Scientist: What is the target?

Colleague: It is a Streptomyces protein containing an IrrE N-terminal-like domain, and the sequence may cover just that domain. The site is a patch of short helical stretches and neighbouring loops.

Scientist: The binder is a nanobody, numbered sequentially rather than by an antibody scheme.

Target: MNAYDPEAEIDAIGVPICYLPLRDSLAAWDAERRKVYCSEGLGPIHKRCALAHELAHIALGDHRCAYGGTTNVATFAQERTAELWAARRLISVVELAIAYDSGLPDSILARQLGVTPRIYRARLIAEKEDEQRWLGP

Starting design: EVQLVESGGGVVQPGGSLRLSCAASGSISSAYMVAWYRQAPGKQRELVALIDSEGELWSADSVKGRFTISRVNAKDTVYLQMNSLRPEDTALYYCYMDDDDVRDDDAYWGQGTLVTVSS

Folding the sequences together gives this model.
Amino acid sequence: MNAYDPEAEIDAIGVPICYLPLRDSLAAWDAERRKVYCSEGLGPIHKRCALAHELAHIALGDHRCAYGGTTNVATFAQERTAELWAARRLISVVELAIAYDSGLPDSILARQLGVTPRIYRARLIAEKEDEQRWLGP
Amino acid sequence: EVQLVESGGGVVQPGGSLRLSCAASGSISSAYMVAWYRQAPGKQRELVALIDSEGELWSADSVKGRFTISRVNAKDTVYLQMNSLRPEDTALYYCYMDDDDVRDDDAYWGQGTLVTVSS
């Protein structure tokens, strides 16, 4: 698979990835220590999606709640924004168009694109948001 | 790790019906989707019918209206009801499952059950 590789991108920006058993998440970003933590033993698709999500937090300048946090609403908004960002990076507009033209069900398309169904659905949401952004408030 | 075992295949006349069953060795309630594929001799395996985790159904145009997939999570079993069978439906039918296990990105395949539609 020569698709987008978030592990390589994280490495290219000089951020180490520490693999260890994580209890409550698949991956995490620690802005203070400038480290990504990733659960060991993840399958390739889940690892790819999890690392893209953490890269989103890096790109967006987010911090983990462990630093005293924001409100629960702000935390949910940050995670939603990161998920949509990651989905856009994992699935290009061209890849999405080709997948949509196939007529196959979403769960099959997600596997073909090397993402989870959750990420595929997030990509569809991101596409709708991009279209609607030009239509008004 | 899940194992899938298909049954219910056989020989049937055109216009007849068969019901295929797929028994899973583990829970299918968390699967992203379960599906039936088929492979006729000399041809590539093709998706026939699918039901996803939200209960949405999909079927190939060649079988639409004739084949119905269903699942009974309490029995860890997937079914394919095949009606109005045609000779071109003759194939080895495989059960397929893609589960929600972060440790295992592999899909699970059964070994197949043969359906032959002939006079």

Colleague: All the structures and binding effects here come from prediction, with nothing measured in a laboratory.

Scientist: The first trial is A to F at position 107 in CDR3, where alanine grazes the target's R111. What happens?

Colleague: It is predicted to diminish binding sharply. No reliable complex emerges, perhaps because the ring is too bulky here.

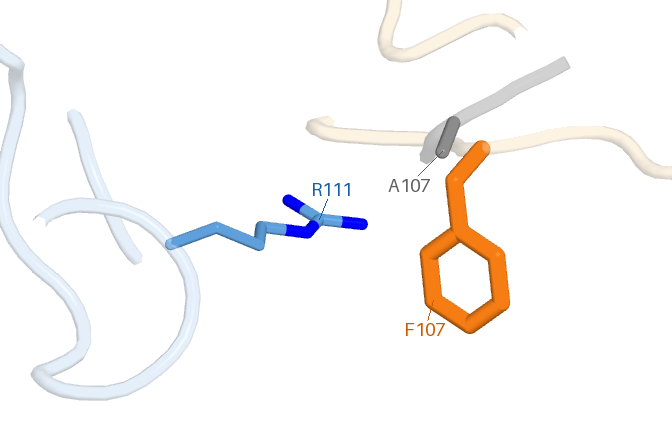
A to F at position 107 near target R111, with the old side chain gray, the new one orange and the target blue, as in all close-ups. These views use one predicted model apiece and draw its polar contacts as dashes; the discussion ignores those that don't recur across predictions.

Scientist: What about D to T at position 98 in CDR3? The aspartate forms a salt bridge with target R111.

Colleague: Predicted binding is about level with the starting design. Threonine hydrogen-bonds to R111, so a neutral polar group seems sufficient. The aspartate stays.

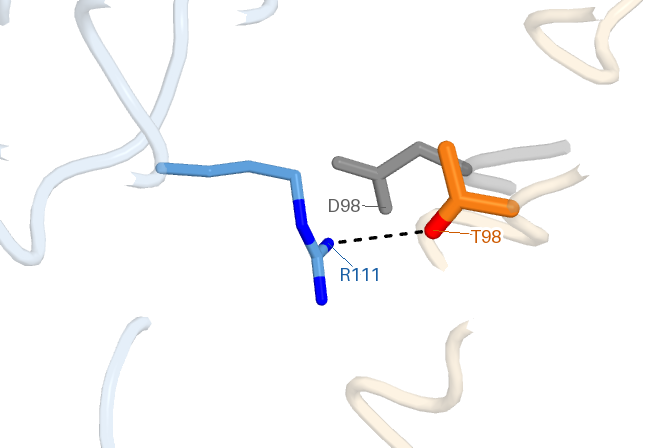
D to T at position 98, with target R111.

Scientist: Next is D to E at position 105 in CDR3. The aspartate lies along target G43, P44 and I45, hydrogen-bonding to H46, to the I45 and H46 backbone and, through its own backbone, to R111.

Colleague: It performs about the same in silico and is not adopted. Glutamate preserves those bonds and also rests against H46, apparently doing the same job.

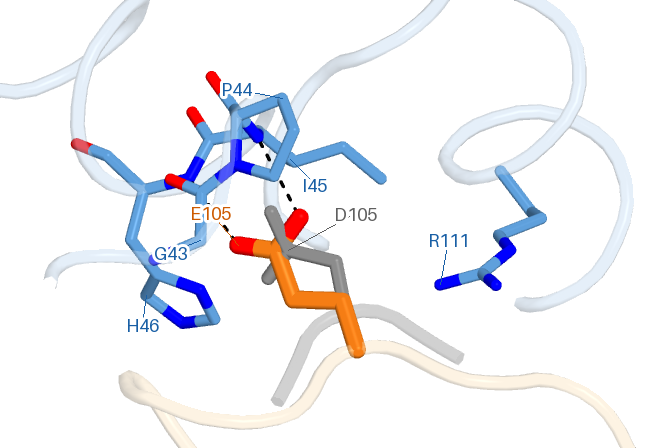
D to E at position 105, with target G43 to H46 and R111.

Scientist: And Y to H at position 96, at the base of CDR3? The tyrosine hydrogen-bonds to target R111.

Colleague: That underperforms in silico. Histidine makes no lasting contact, probably because it is too short to reach.

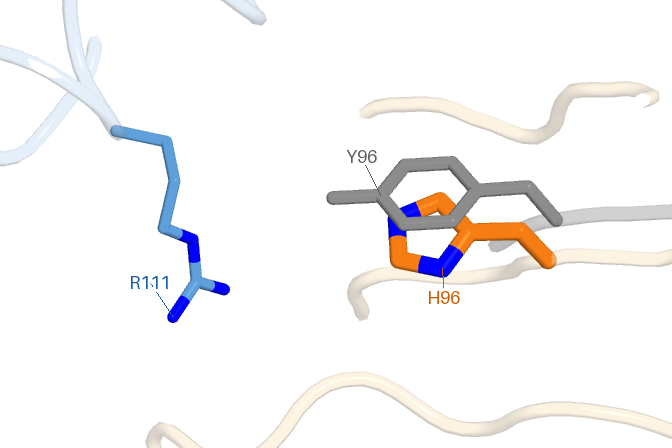
Y to H at position 96, with target R111.

Scientist: Take Y to S at position 32 together with D to Y at position 105. Y32, in CDR1, hydrogen-bonds to target H46 and leans on P117, while D105 holds its hydrogen-bond network.

Colleague: The pair is predicted to diminish binding. Serine loses hold of the target, tyrosine only brushes R111, and the binder's W58 loses a hydrogen bond. Either replacement could be responsible.

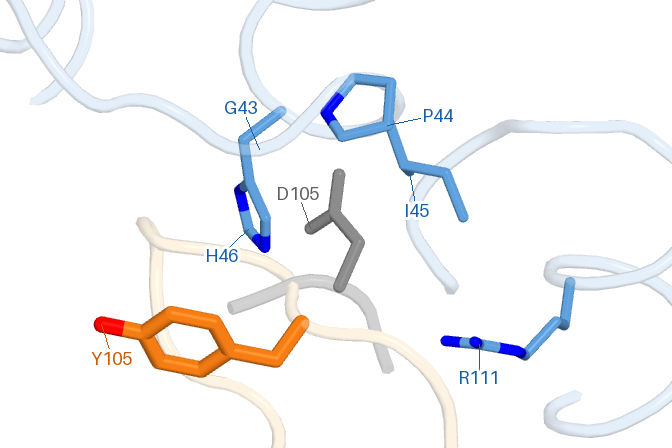
D to Y at position 105, with target G43 to H46 and R111.

Scientist: What does Y to E at position 32 do to those contacts with H46 and P117?

Colleague: Predicted binding hardly moves. Glutamate still meets P117 but gives up the H46 bond, which therefore looks dispensable. The starting design remains the current lead.

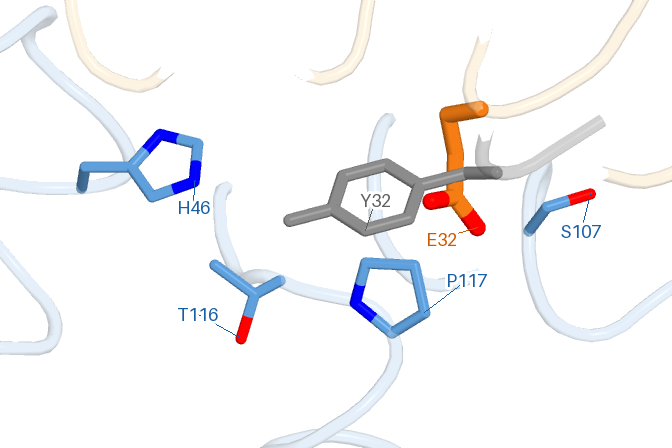
Y to E at position 32, with target H46, S107, T116 and P117.

Scientist: Now W to L at position 58 in CDR2. The tryptophan covers target L104 and P105 and hydrogen-bonds to the backbone of target G103.

Colleague: It underperforms badly in silico, with no dependable binding pose. Leucine lacks both the broad ring and its NH donor, and both may matter.

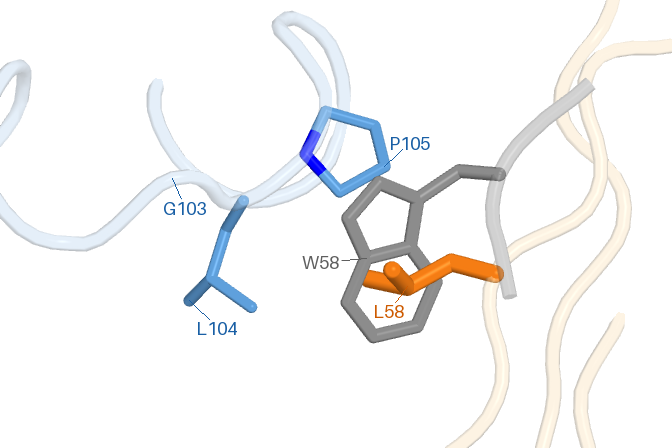
W to L at position 58, with target G103, L104 and P105.

Scientist: Suppose W to M at position 58 comes with R to Y at position 103, a CDR3 arginine that skims target G41, L42 and G43.

Colleague: Together they are predicted to diminish binding greatly, and the binder's placement becomes uncertain. Losing tryptophan could be enough, so the tyrosine's effect is unknown.

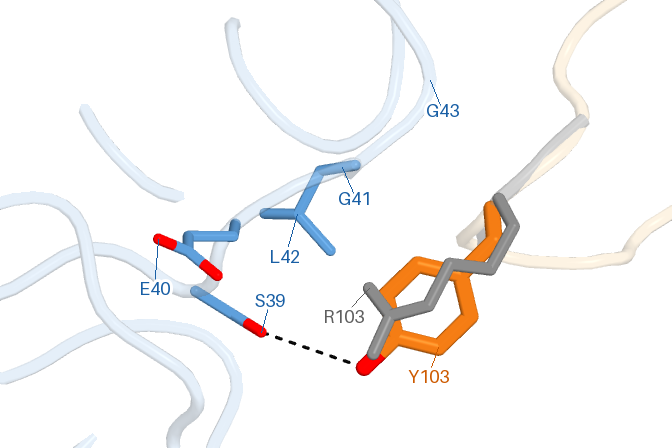
R to Y at position 103, with target S39 to G43.

Scientist: How about W to F at position 58 plus Y to P at position 96, replacing partners of the target's G103 loop and R111?

Colleague: This also underperforms heavily in silico and gives no trustworthy pose. Both side-chain hydrogen bonds become impossible, and proline may distort the strand leading into CDR3.

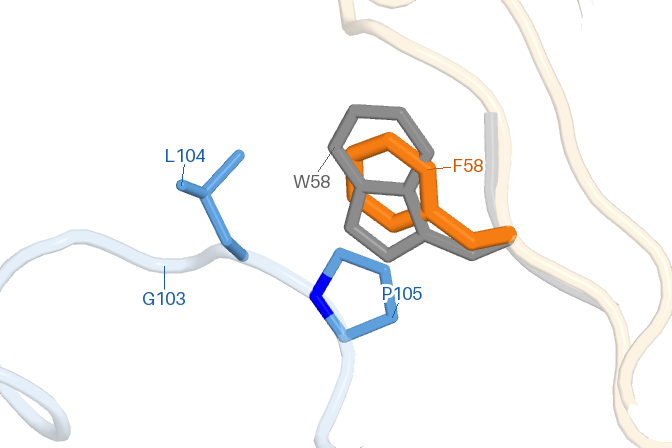
W to F at position 58, laid onto the earlier design's pose, with target G103, L104 and P105.

Scientist: This trial combines Y to E at position 32, beside H46 and P117, with V to P at position 102. That CDR3 valine touches target L26, L42 and H46 and shares a backbone hydrogen bond with G43.

Colleague: The combination outperforms in silico and becomes the current lead. Glutamate keeps P117, proline keeps all but the L42 contact, and the binder's R103 gains a hydrogen bond to target S39. Since the glutamate alone was neutral, proline probably helps by stiffening the loop, though the two may cooperate.

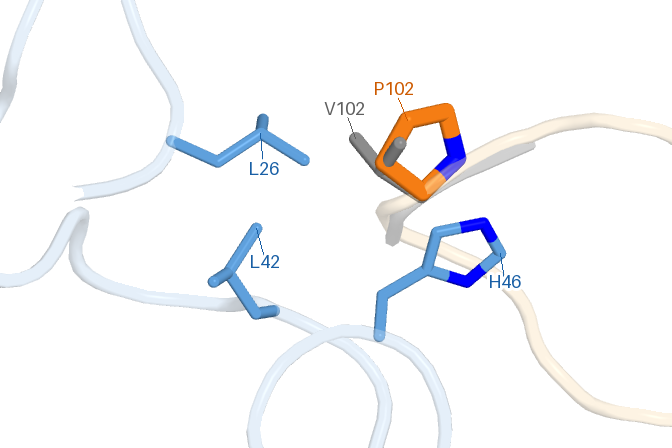
V to P at position 102, with target L26, L42 and H46.

Scientist: On that lead, what about only W to F at position 58, against the target's G103 loop?

Colleague: The replacement is predicted to diminish binding. Phenylalanine still covers L104 and P105 but cannot bond to G103, suggesting that a ring supplies only part of what tryptophan offers.

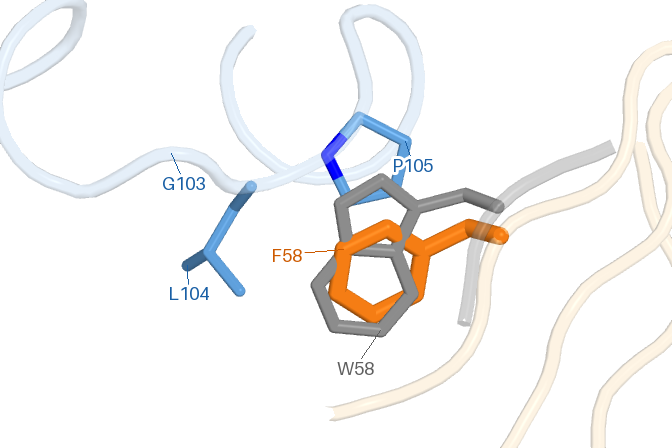
W to F at position 58, with target G103, L104 and P105.

Scientist: Consider D to S at position 105 with A to P at position 107. The aspartate has its network around target I45 and H46, and the alanine lightly touches R111.

Colleague: The result matches the current lead in silico and is not kept. Serine retains only the backbone bond to R111, which proline still just brushes. New hydrogen bonds, from binder E32 to target S107 and binder D100 to H46, may compensate.

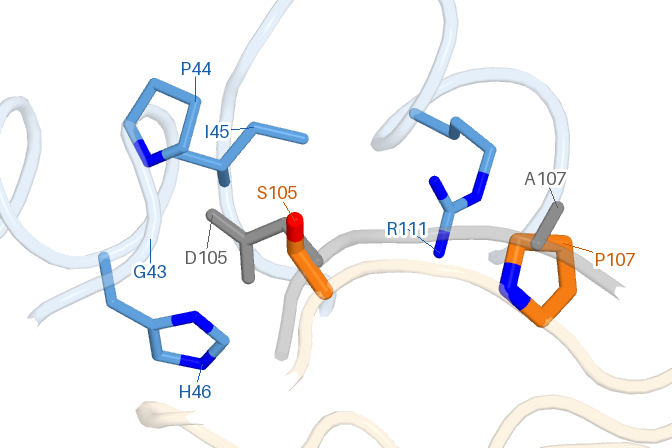
D to S at position 105 and A to P at position 107, with target G43 to H46 and R111.

Scientist: And D to P at position 105, within that same network?

Colleague: It is predicted to diminish binding severely. Proline makes no stable contact. Since serine was tolerated in the previous pair, a disturbed backbone may matter beyond the lost carboxylate.

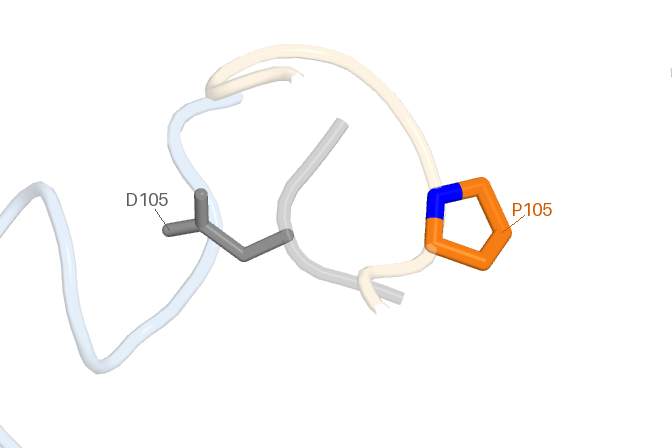
D to P at position 105, with the old binder laid onto the new pose and no target residue near enough to draw.

Scientist: What if D to E at position 105, facing target G43 to H46, is made on the current lead?

Colleague: Here it outperforms in silico and is carried forward. Glutamate keeps the network and adds packing against H46, with its carboxylate plausibly capping the exposed backbone NH groups at the helix start. It made the same contacts when it was neutral earlier, so the benefit seems to depend on the surrounding sequence.

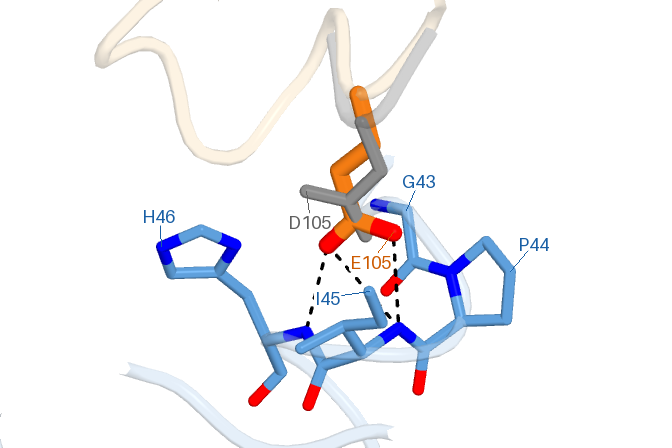
D to E at position 105, with target G43 to H46.

Scientist: Next comes D to L at position 100, a CDR3 residue with no consistent target contact.

Colleague: This is predicted to boost binding, giving a new current lead. Leucine settles against target H46 and P117, although binder R103 slips off L42. A nonpolar side chain probably suits those ring surfaces better than a charge.

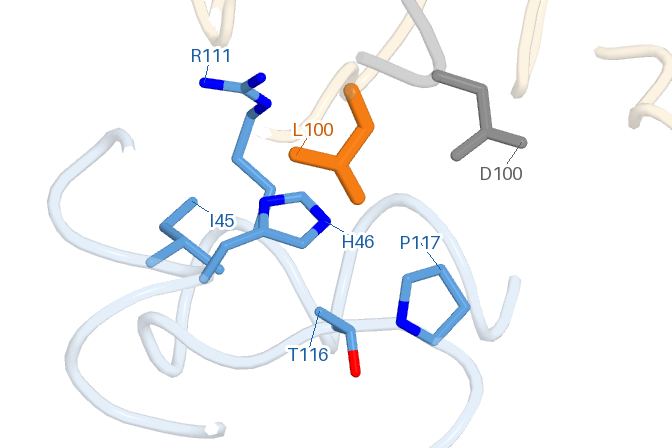
D to L at position 100, with target I45, H46, R111, T116 and P117.

Scientist: And D to Y at position 106 in CDR3, where aspartate only just reaches target R111?

Colleague: Predicted binding is essentially unchanged, so aspartate stays. Tyrosine finds no regular partner, suggesting a peripheral position.

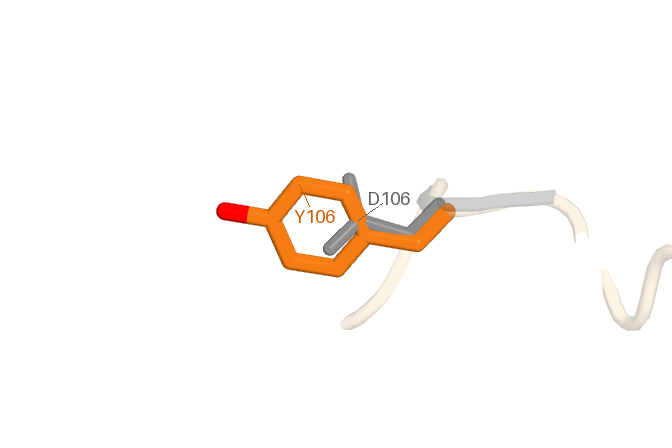
D to Y at position 106, with no target residue near enough to draw.

Scientist: Take S to G at position 30, D to L at position 101 and A to V at position 107. S30 in CDR1 has no persistent contact, while in CDR3, D101 grazes target H46 and A107 grazes R111.

Colleague: The trio outperforms the current lead in silico and is kept. Valine sits against R111, and binder R103 regains L42. Glycine stays clear of the target and leucine only brushes H46. Valine may fill space that phenylalanine overcrowds, but no single replacement can be credited.

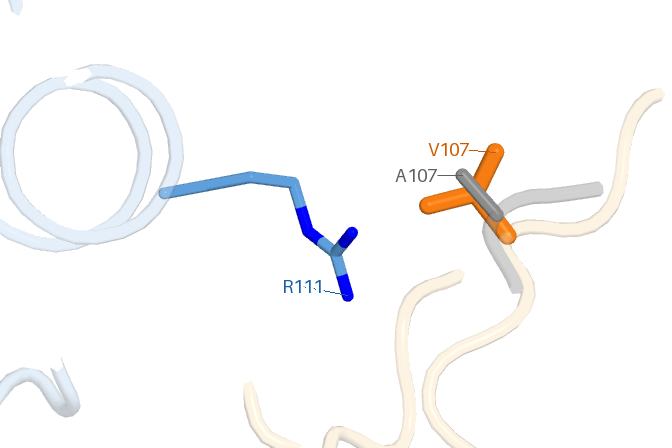
A to V at position 107, with target R111.

Scientist: Which design is best overall?

Colleague: That last one, carrying G30, E32, L100, L101, P102, E105 and V107. It far outperforms the start in silico, with a confidently predicted interface.

Final design: EVQLVESGGGVVQPGGSLRLSCAASGSISGAEMVAWYRQAPGKQRELVALIDSEGELWSADSVKGRFTISRVNAKDTVYLQMNSLRPEDTALYYCYMDDLLPRDEDVYWGQGTLVTVSS

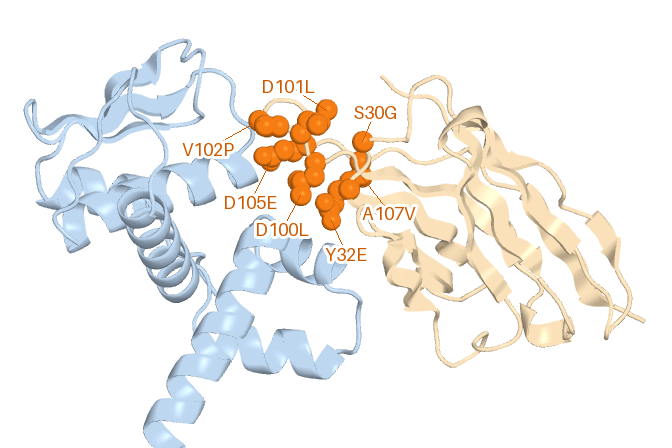
The final complex, with the target pale blue, the binder pale orange and side chains that differ from the start as orange spheres.

Scientist: So what does this target want from a binder?

Colleague: The predictions favor tryptophan at binder position 58, covering target L104 and P105 while bonding to G103. Around target H46, they favor glutamate at 105, leucine at 100 and probably proline at 102. Target R111 suits a polar partner at 98 and a compact side chain at 107. Tyrosine beats histidine at 96, although its bond to R111 is absent from the final model.

In that model, binder M33, L47 and L50 provide nonpolar contacts across target P105, S107 and I108, binder D52 and E54 form salt bridges with R121, and binder R103 bonds to S39 and E40, though none was tested alone. Positions 32 and 106 look more forgiving. The predictions argue against replacing W58, placing proline at 105 or putting a bulky ring at 107.